Nanobody variants against a Rhizobium DUF982 protein

A methionine on a helix was the landmark of this site on the target, a DUF982 domain-containing protein from Rhizobium. Its flexible, nonpolar side chain belonged to a hydrophobic patch with polar and acidic residues nearby. Every structure and binding outcome here was computed, and none was measured.

Target sequence: MPELSPVPIKEISAQIHGVGGYKTVHTVADLAGILMSNNWPKKAGDPFFQRAIAACLTALEVQGQGEKARKAFVDAARKAGITVLPDDAVRH

Starting nanobody: QVQLQESGGGLVQAGGSLRLSCAASGNLSDFNVVGWYRQAPGKERELVASIIFDRLRIYADSVKGRFTISRDNAKNTVYLQMNSLKPEDTAVYYCAADKELSTRGGRPDLDPYRYWGQGTQVTVSS

A model of the two together, with the target as the first chain:
């Protein structure tokens, strides 16, 4: 079995299962899994989705750059109407 | 439902090359993960190569540098180019695909996929 080591990120919870339906993850692979899941609402023609997936796959390939992938994920989630915590909770 | 059909297997001498094709009956572009697996007699099925989201390619250590996986969504086909073949590469080769990327332990889970082909025999003689 070929091995890719986990690429860590700061914890993030994404609301992909409706009200109160958060999935909490700590790695780039899990971000990629969320992006590719049936629960991600809009993929085709969305440059934010494309940048997020590219950042995740690059991070897995180079075995680093987890926070860059996380940032791209947050941007894509916000454009897709998906709440992400804690990032969205720091508003005033 | 999608159906996968492998072709291109056969008998080849050590050091030779083969190209396997996997034709999909449905829209292959809907599948974010595709791969090739092999099973030799008396052994467990093992991953040979996979493509994640048409970009990240993963190879078993035993085939790195010799095999190349590719996909052509316009032709609904996944390929495995096998060069510098060895008798140890003798196996039934299976094409597989999934719409989602599973994860386990913070890494891609590249074990069983949702859809599998019937397999094609590759035999490498010494």
């Amino acid at each position: 079995m070929p091995e890719l080591s986990p690429v860590p990120i700061k914890e993030i919870s994404a609301q992909i299962h409706g009200v109160g339906g958060y999935k909490t993850v700590h790695t780039v692979a899990d971000l990629a899994g969320i992006l590719m899941s049936n629960n991600w609402p809009k993929k085709a023609g969305d440059p934010f989705f494309q940048r997020a997936i590219a950042a995740c796959l690059t991070a897995l390939e180079v075995q680093g750059q987890g926070e860059k992938a996380r940032k791209a994920f947050v941007d894509a989630a916000r454009k897709a109407g998906i709440t992400v915590l804690p990032d969205d909770a720091v508003r005033h | 439902q999608v159906q996968l059909q492998e072709s291109g297997g056969g008998l080849v001498q050590a050091g030779g090359s083969l190209r396997l094709s996997c034709a999909a009956s449905g829209n292959l572009s809907d599948f974010n993960v595709v791969g090739w697996y092999r099973q030799a007699p008396g052994k467990e099925r093992e991953l040979v190569a996979s493509i994640i989201f048409d970009r990240l390619r993963i190879y078993a250590d035993s085939v790195k540098g010799r095999f190349t996986i590719s996909r052509d969504n316009a032709k609904n086909t996944v390929y495995l180019q096998m060069n510098s073949l060895k008798p140890e590469d003798t196996a039934v080769y299976y094409c597989a695909a999934d719409k989602e990327l599973s994860t386990r332990g913070g890494r891609p889970d590249l074990d069983p996929y949702r859809y599998w082909g019937q397999g094609t025999q590759v035999t490498v003689s010494s």

Numbering is sequential along each chain and follows no antibody scheme. In the starting model that methionine, target M36, met binder N32 from CDR1, I52 and F53 from CDR2, and L101 from CDR3. A script chose the edits and made each variant from the best design so far, the incumbent.

1. The F53H variant showed greatly reduced predicted binding and was dropped. Binder F53 had rested against target M36, F49, I53 and L57, whereas the histidine variant could not be placed reliably. A smaller, polar ring was probably a poor match for such uniformly hydrophobic neighbours.

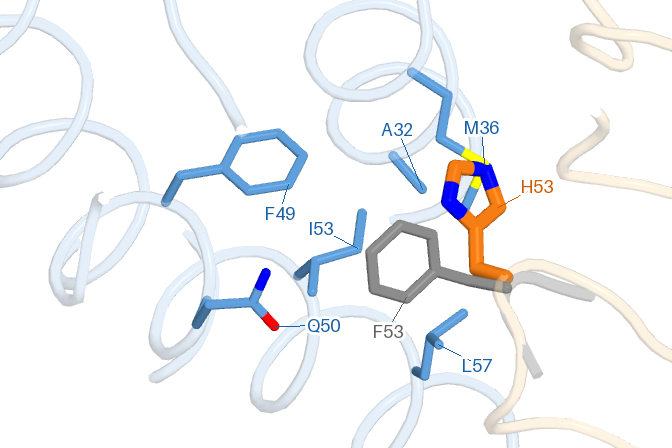
F53H laid onto the earlier pose near target M36, F49, I53 and L57, with the old side chain gray, the new one orange and target residues blue. Here and below, any dashes link polar atoms that lie close in one sampled model; a bond that most other predictions lack is treated as absent in the text.

2. L56N+R107W was expected to weaken the complex severely, and neither edit was kept. Binder L56 had lain against target L57, L60 and E61, while R107 in CDR3 had contacted target P6 and formed a salt bridge with E3. No dependable binding mode emerged. Losing the leucine's nonpolar surface or exchanging a charge for a bulky ring could each have been responsible.

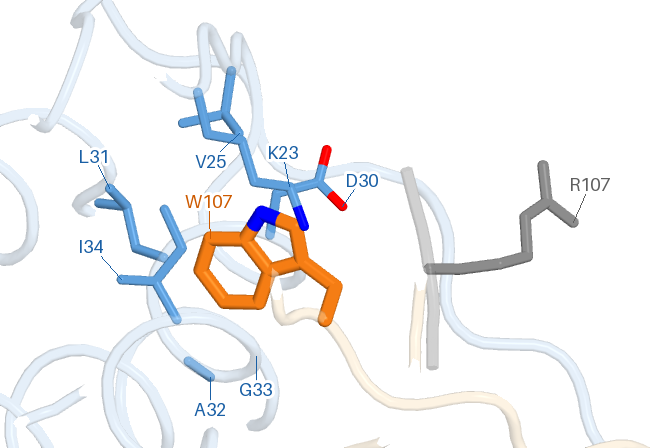
R107W laid onto the earlier pose, with target K23, V25 and D30 through I34.

3. The predicted affinity of the R114K variant came out about even with the incumbent, which stayed. Neither side chain made a persistent target contact from this CDR3 position, and the edit preserved the positive charge, so the interface had little to respond to.

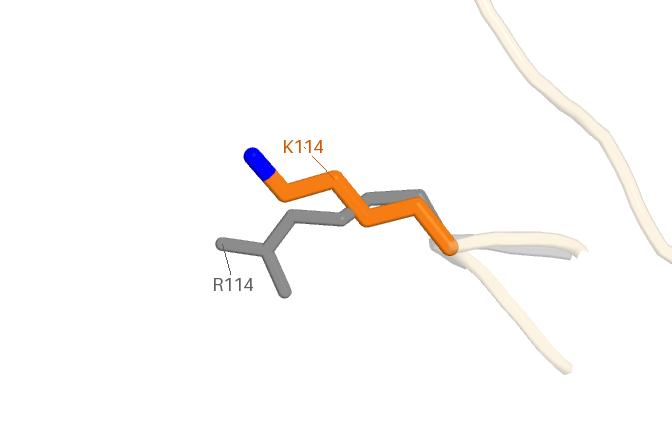
R114K, with no target residue near enough to be drawn.

4. The P108V variant showed improved predicted binding and became the incumbent. In CDR3, proline had leaned on target L4, whereas valine only grazed target A29 and L60. Nearby, the backbone of binder G106 gained a hydrogen bond to target T27. Removing the proline ring may have let the loop settle differently, which seemed a likelier explanation than valine's own sparse contacts.

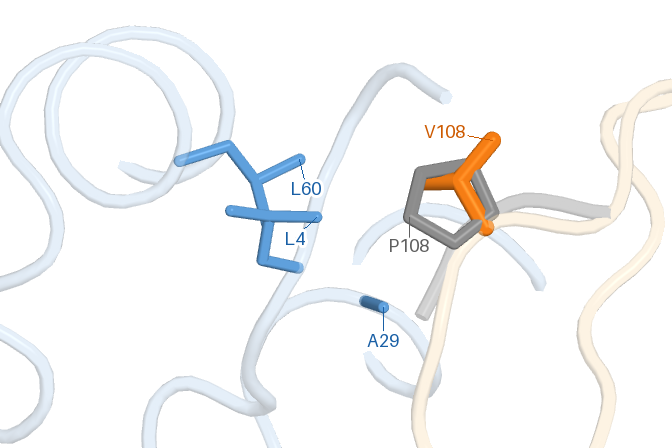
P108V with target L4, A29 and L60.

5. T103S was expected to weaken the complex greatly and was discarded. Binder T103, in CDR3, had sat against target A29 and D30 and hydrogen-bonded to D30. Serine kept that bond and the A29 contact but lost the packing against D30. Binder I52 also parted from target M36, and binder F53 from target F49. Threonine's methyl group apparently helped seat more of the interface than its immediate surroundings.

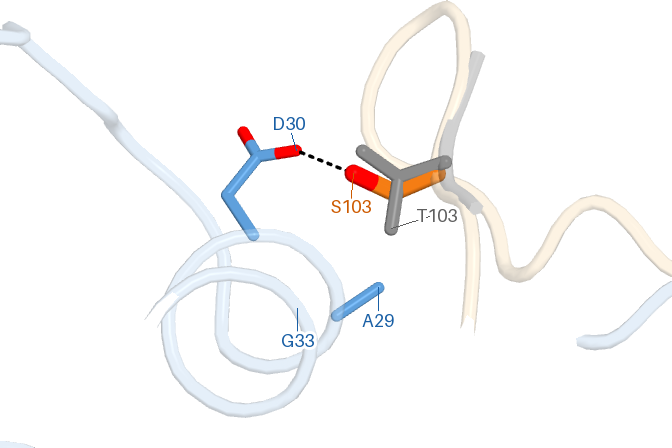
T103S with target A29, D30 and G33.

6. The computed affinity of the T103W variant fell far behind the incumbent's. Threonine's fit against target A29 and D30 gave way to a complex that could not be modelled with confidence. Tryptophan removed the hydroxyl that had bonded to D30 and was probably too large to sit so close to the helix.

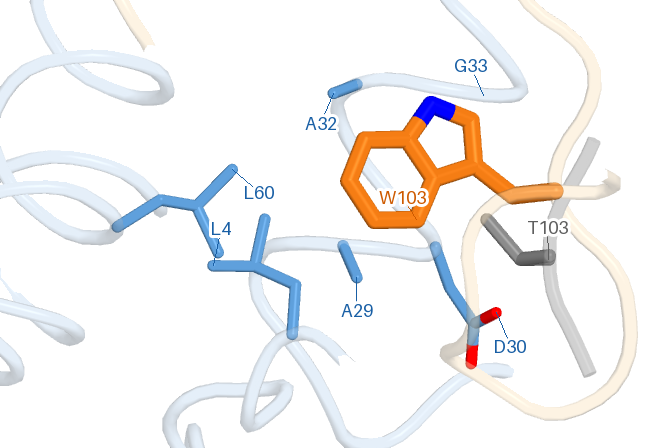
T103W with target A29, D30, A32, G33 and their neighbours.

7. The F53Y+I58F variant showed sharply reduced predicted binding and was set aside. Binder F53 had occupied the hydrophobic patch around target M36, and binder I58, also in CDR2, had touched target P2. The variant's placement was uncertain. Burying a tyrosine hydroxyl could have been costly, as could a bulkier ring near the target's N-terminus, but the effects could not be separated.

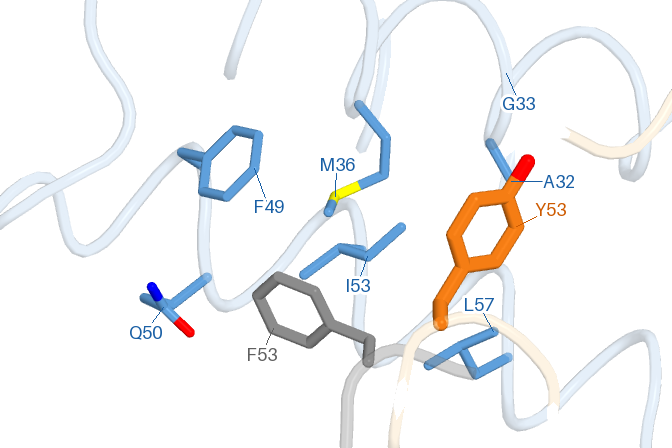
F53Y with target M36, F49, I53, L57 and their neighbours.

8. T103R was expected to destabilize the complex badly, so threonine stayed. Although its hydrogen-bond partner, target D30, was acidic, arginine yielded no reliable arrangement in which to judge a salt bridge. Together with serine and tryptophan, this suggested that the position needed threonine's compact, branched shape more than a complementary charge.

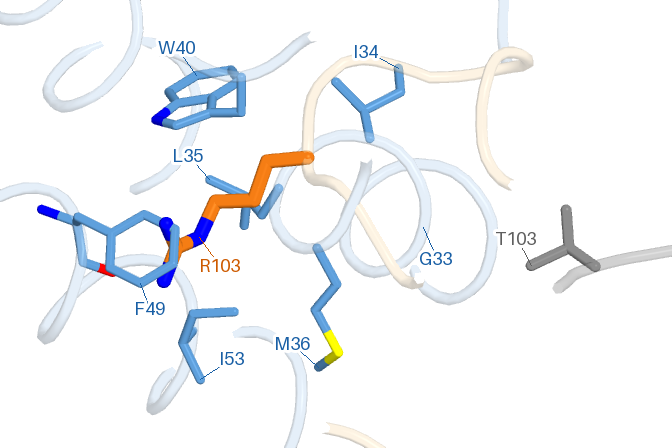
T103R laid onto the earlier pose, with target G33 through M36, W40, F49 and I53.

9. Set against the incumbent, the R107F variant came out behind in predicted affinity. By then binder R107 contacted only target P6, without the starting salt bridge. Phenylalanine reached target E3 as well as P6, and binder V108 gained contact with target L4. Those added contacts did not explain the decline, though giving up a positive charge near acidic E3 may have contributed.

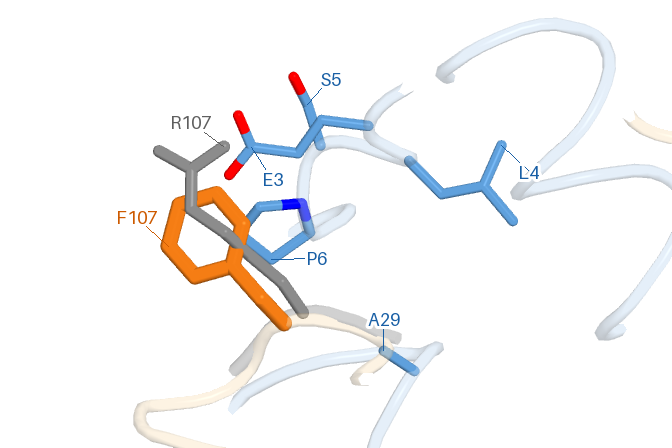
R107F with target E3, L4, S5, P6 and A29.

10. The R107Y variant showed reduced binding in the prediction, and arginine remained. Where arginine had met target P6, tyrosine spread across E3, S5 and P6, and binder V108 again reached target L4. Both aromatic rings had thus touched more of the target and fared worse, hinting that this spot suited a flexible side chain better.

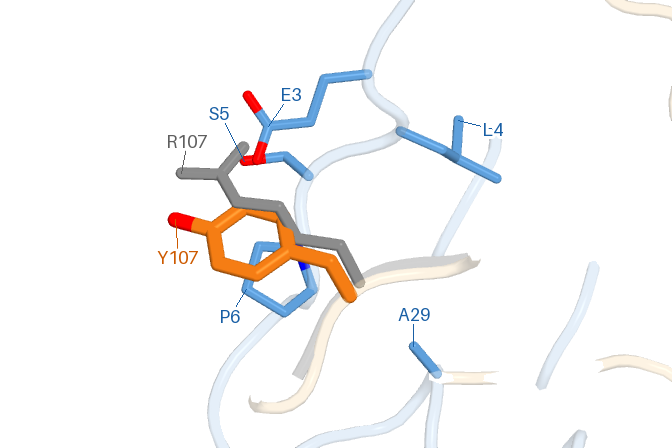
R107Y with target E3, L4, S5, P6 and A29.

11. F53L was expected to weaken the complex and was not adopted. Leucine preserved the contacts with target M36, I53 and L57 but did not reach F49. The penalty was milder than with histidine, consistent with hydrophobicity maintaining the binding mode and the phenyl ring adding useful reach to an aromatic partner.

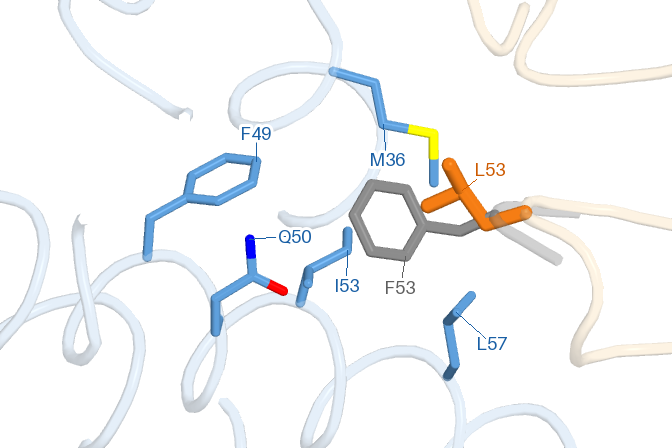
F53L with target M36, F49, Q50, I53 and L57.

12. The modelled affinity of the R107L+V108I variant was about level with the incumbent's, and the pair was not carried forward. Binder L107 added target L4 and S5 to the existing P6 contact, while I108 brushed target A29 and L60 as valine had. The charge at 107 was evidently dispensable in this pairing, although one edit might have offset the other.

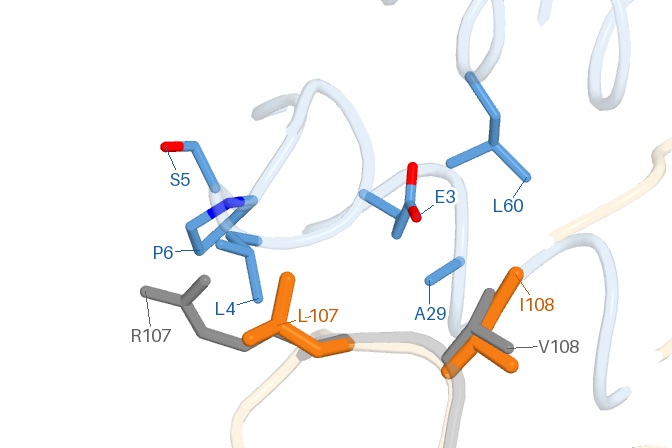
R107L+V108I with target E3 through P6, A29 and L60.

13. The L101Y variant showed much poorer predicted binding and was rejected. In the incumbent, binder L101 nestled against target A32, G33 and M36. Tyrosine kept A32 and G33 and hydrogen-bonded to the backbone of target A29, but lost M36. Binder N32 and I52 lost M36 too, and binder F53 lost target F49. The longer side chain seemed to gain its bond at the expense of the surrounding packing.

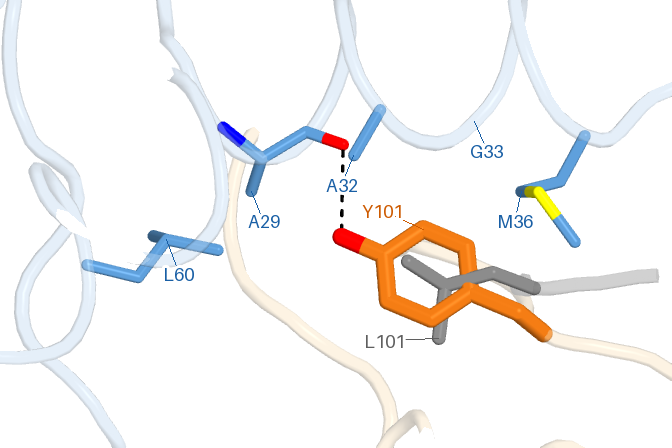
L101Y with target A29, A32, G33, M36 and L60.

14. K99R+V108I was expected to strengthen the complex, and both edits entered the incumbent. In CDR3, binder K99 had skimmed target M36, and arginine extended that light contact to N38. Binder I108 added a glancing contact with target L4 to those with A29 and L60. Slightly greater reach with similar chemistry may have helped, but neither edit was tested alone, so the credit belonged to the pair.

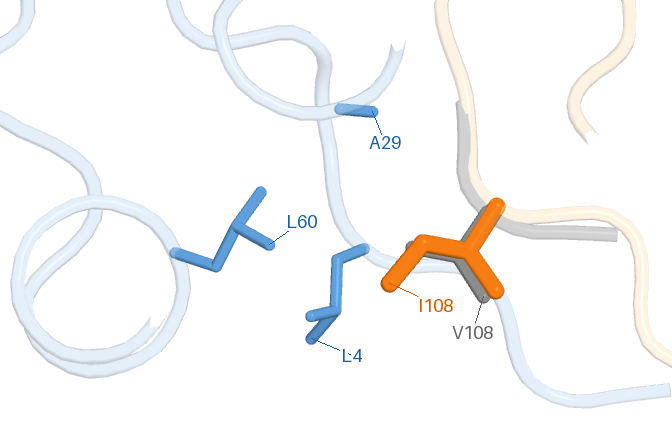
V108I with target L4, A29 and L60.

15. The predicted affinity of the L101Y variant, remade from the new incumbent, came out far behind. This time tyrosine retained leucine's contacts with target A32, G33 and M36 while bonding to the A29 backbone. However, binder I52 lost target M36, binder L56 lost target L57, and binder R55 lost its hydrogen bond to the backbone of target A54. In both backgrounds the ring appeared to unseat CDR2, and leucine stayed.

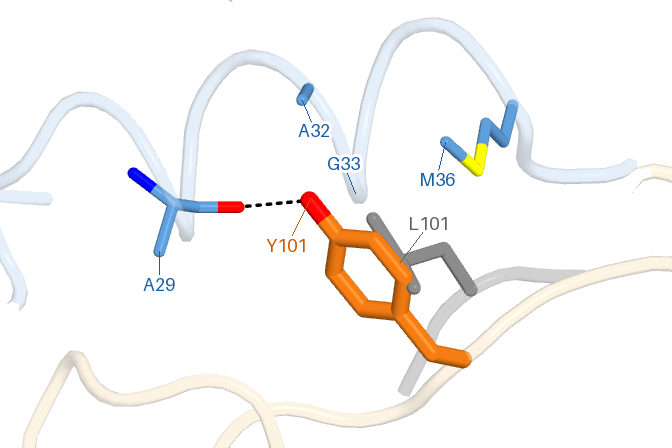
L101Y with target A29, A32, G33 and M36.

16. The E100K variant showed a large drop in predicted binding and was discarded. Binder E100, in CDR3, had lain along the target loop at S37 and N38, hydrogen-bonding to the N38 backbone. With lysine, no trustworthy placement was found. A carboxylate can accept a hydrogen bond from a backbone amide and lysine's ammonium cannot, which offered one plausible reason.

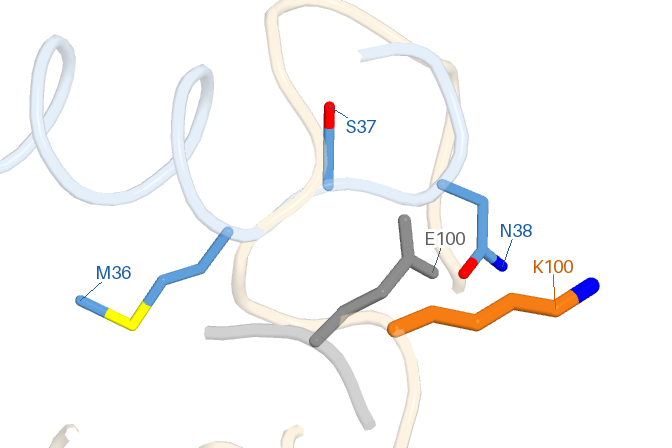
E100K laid onto the earlier pose, with target M36, S37 and N38.

17. R104Y was expected to leave the complex essentially unchanged, and the incumbent stood. Neither arginine nor tyrosine engaged the target consistently. Although it adjoined the sensitive binder T103, this position tolerated a change in both charge and shape, presumably because its side chain lay outside the interface.

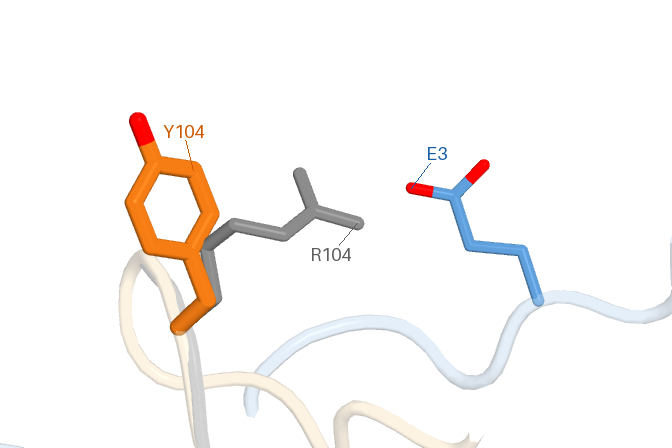
R104Y with target E3.

18. The computed affinity of the Y113L variant came out ahead, making it the incumbent. Neither residue at this CDR3 position held a lasting target contact, but the interface shifted elsewhere. Binder R55, L56 and I58 gained packing against target A54, E3 and M1, respectively. Binder L47 and I58 left target P2, and R55 lost its salt bridge to target E61. An indirect effect through loop shape was possible, but the contacts did not establish the cause.

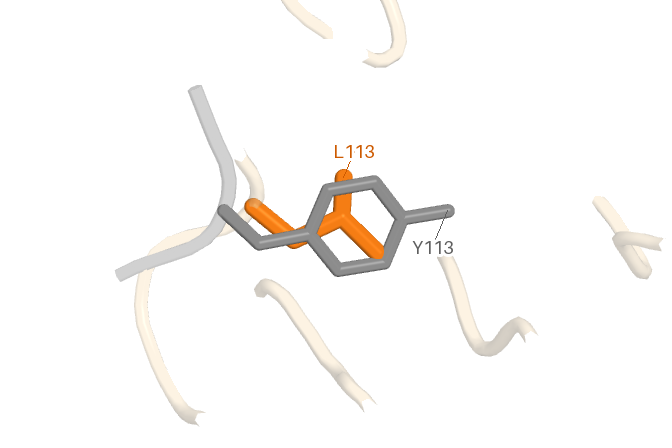
Y113L, with no target residue near enough to be drawn.

The best design overall carried K99R+P108I+Y113L, with position 108 having passed through valine. It was predicted to bind far better than the starting nanobody, and its interface was modelled with confidence.

Final nanobody: QVQLQESGGGLVQAGGSLRLSCAASGNLSDFNVVGWYRQAPGKERELVASIIFDRLRIYADSVKGRFTISRDNAKNTVYLQMNSLKPEDTAVYYCAADRELSTRGGRIDLDPLRYWGQGTQVTVSS

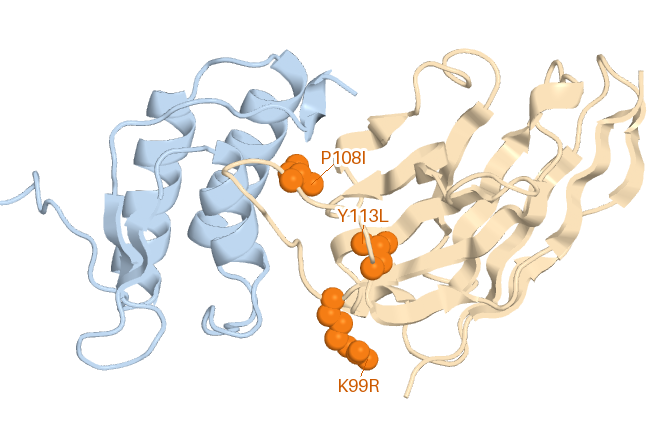
The whole final complex, with the target pale blue, the binder pale orange and side chains that differ from the start as orange spheres.

For this target, the predictions favored a close hydrophobic fit around M36. On the binder, that meant phenylalanine at 53, reaching target M36, F49 and I53, and leucine at 101, against target A32, G33 and M36, with binder N32 and I52 alongside. Polar anchors flanked this core: threonine at binder 103 for target D30, and glutamate at binder 100 for the target N38 backbone. The binder G106 backbone also bonded to target T27.

Around the edge, the predictions favored a branched aliphatic residue at binder 108, near target L4 and L60. Binder R55 bonded to target A54 and T58, binder L56 met target E3, L57 and E61, and binder L47, I58 and L110 covered the target's N-terminal stretch, though none of these was varied alone. Binder 104 and 114 tolerated the edits tried, while 113 favored leucine over tyrosine without steady contact of its own.

The changes to avoid, by these predictions, were a smaller or more polar residue at binder 53, a charge reversal at 100, tyrosine at 101, trimming or enlarging the threonine at 103, and aromatic rings at 107. An extra local contact or hydrogen bond was not favored when the packing around target M36 loosened with it.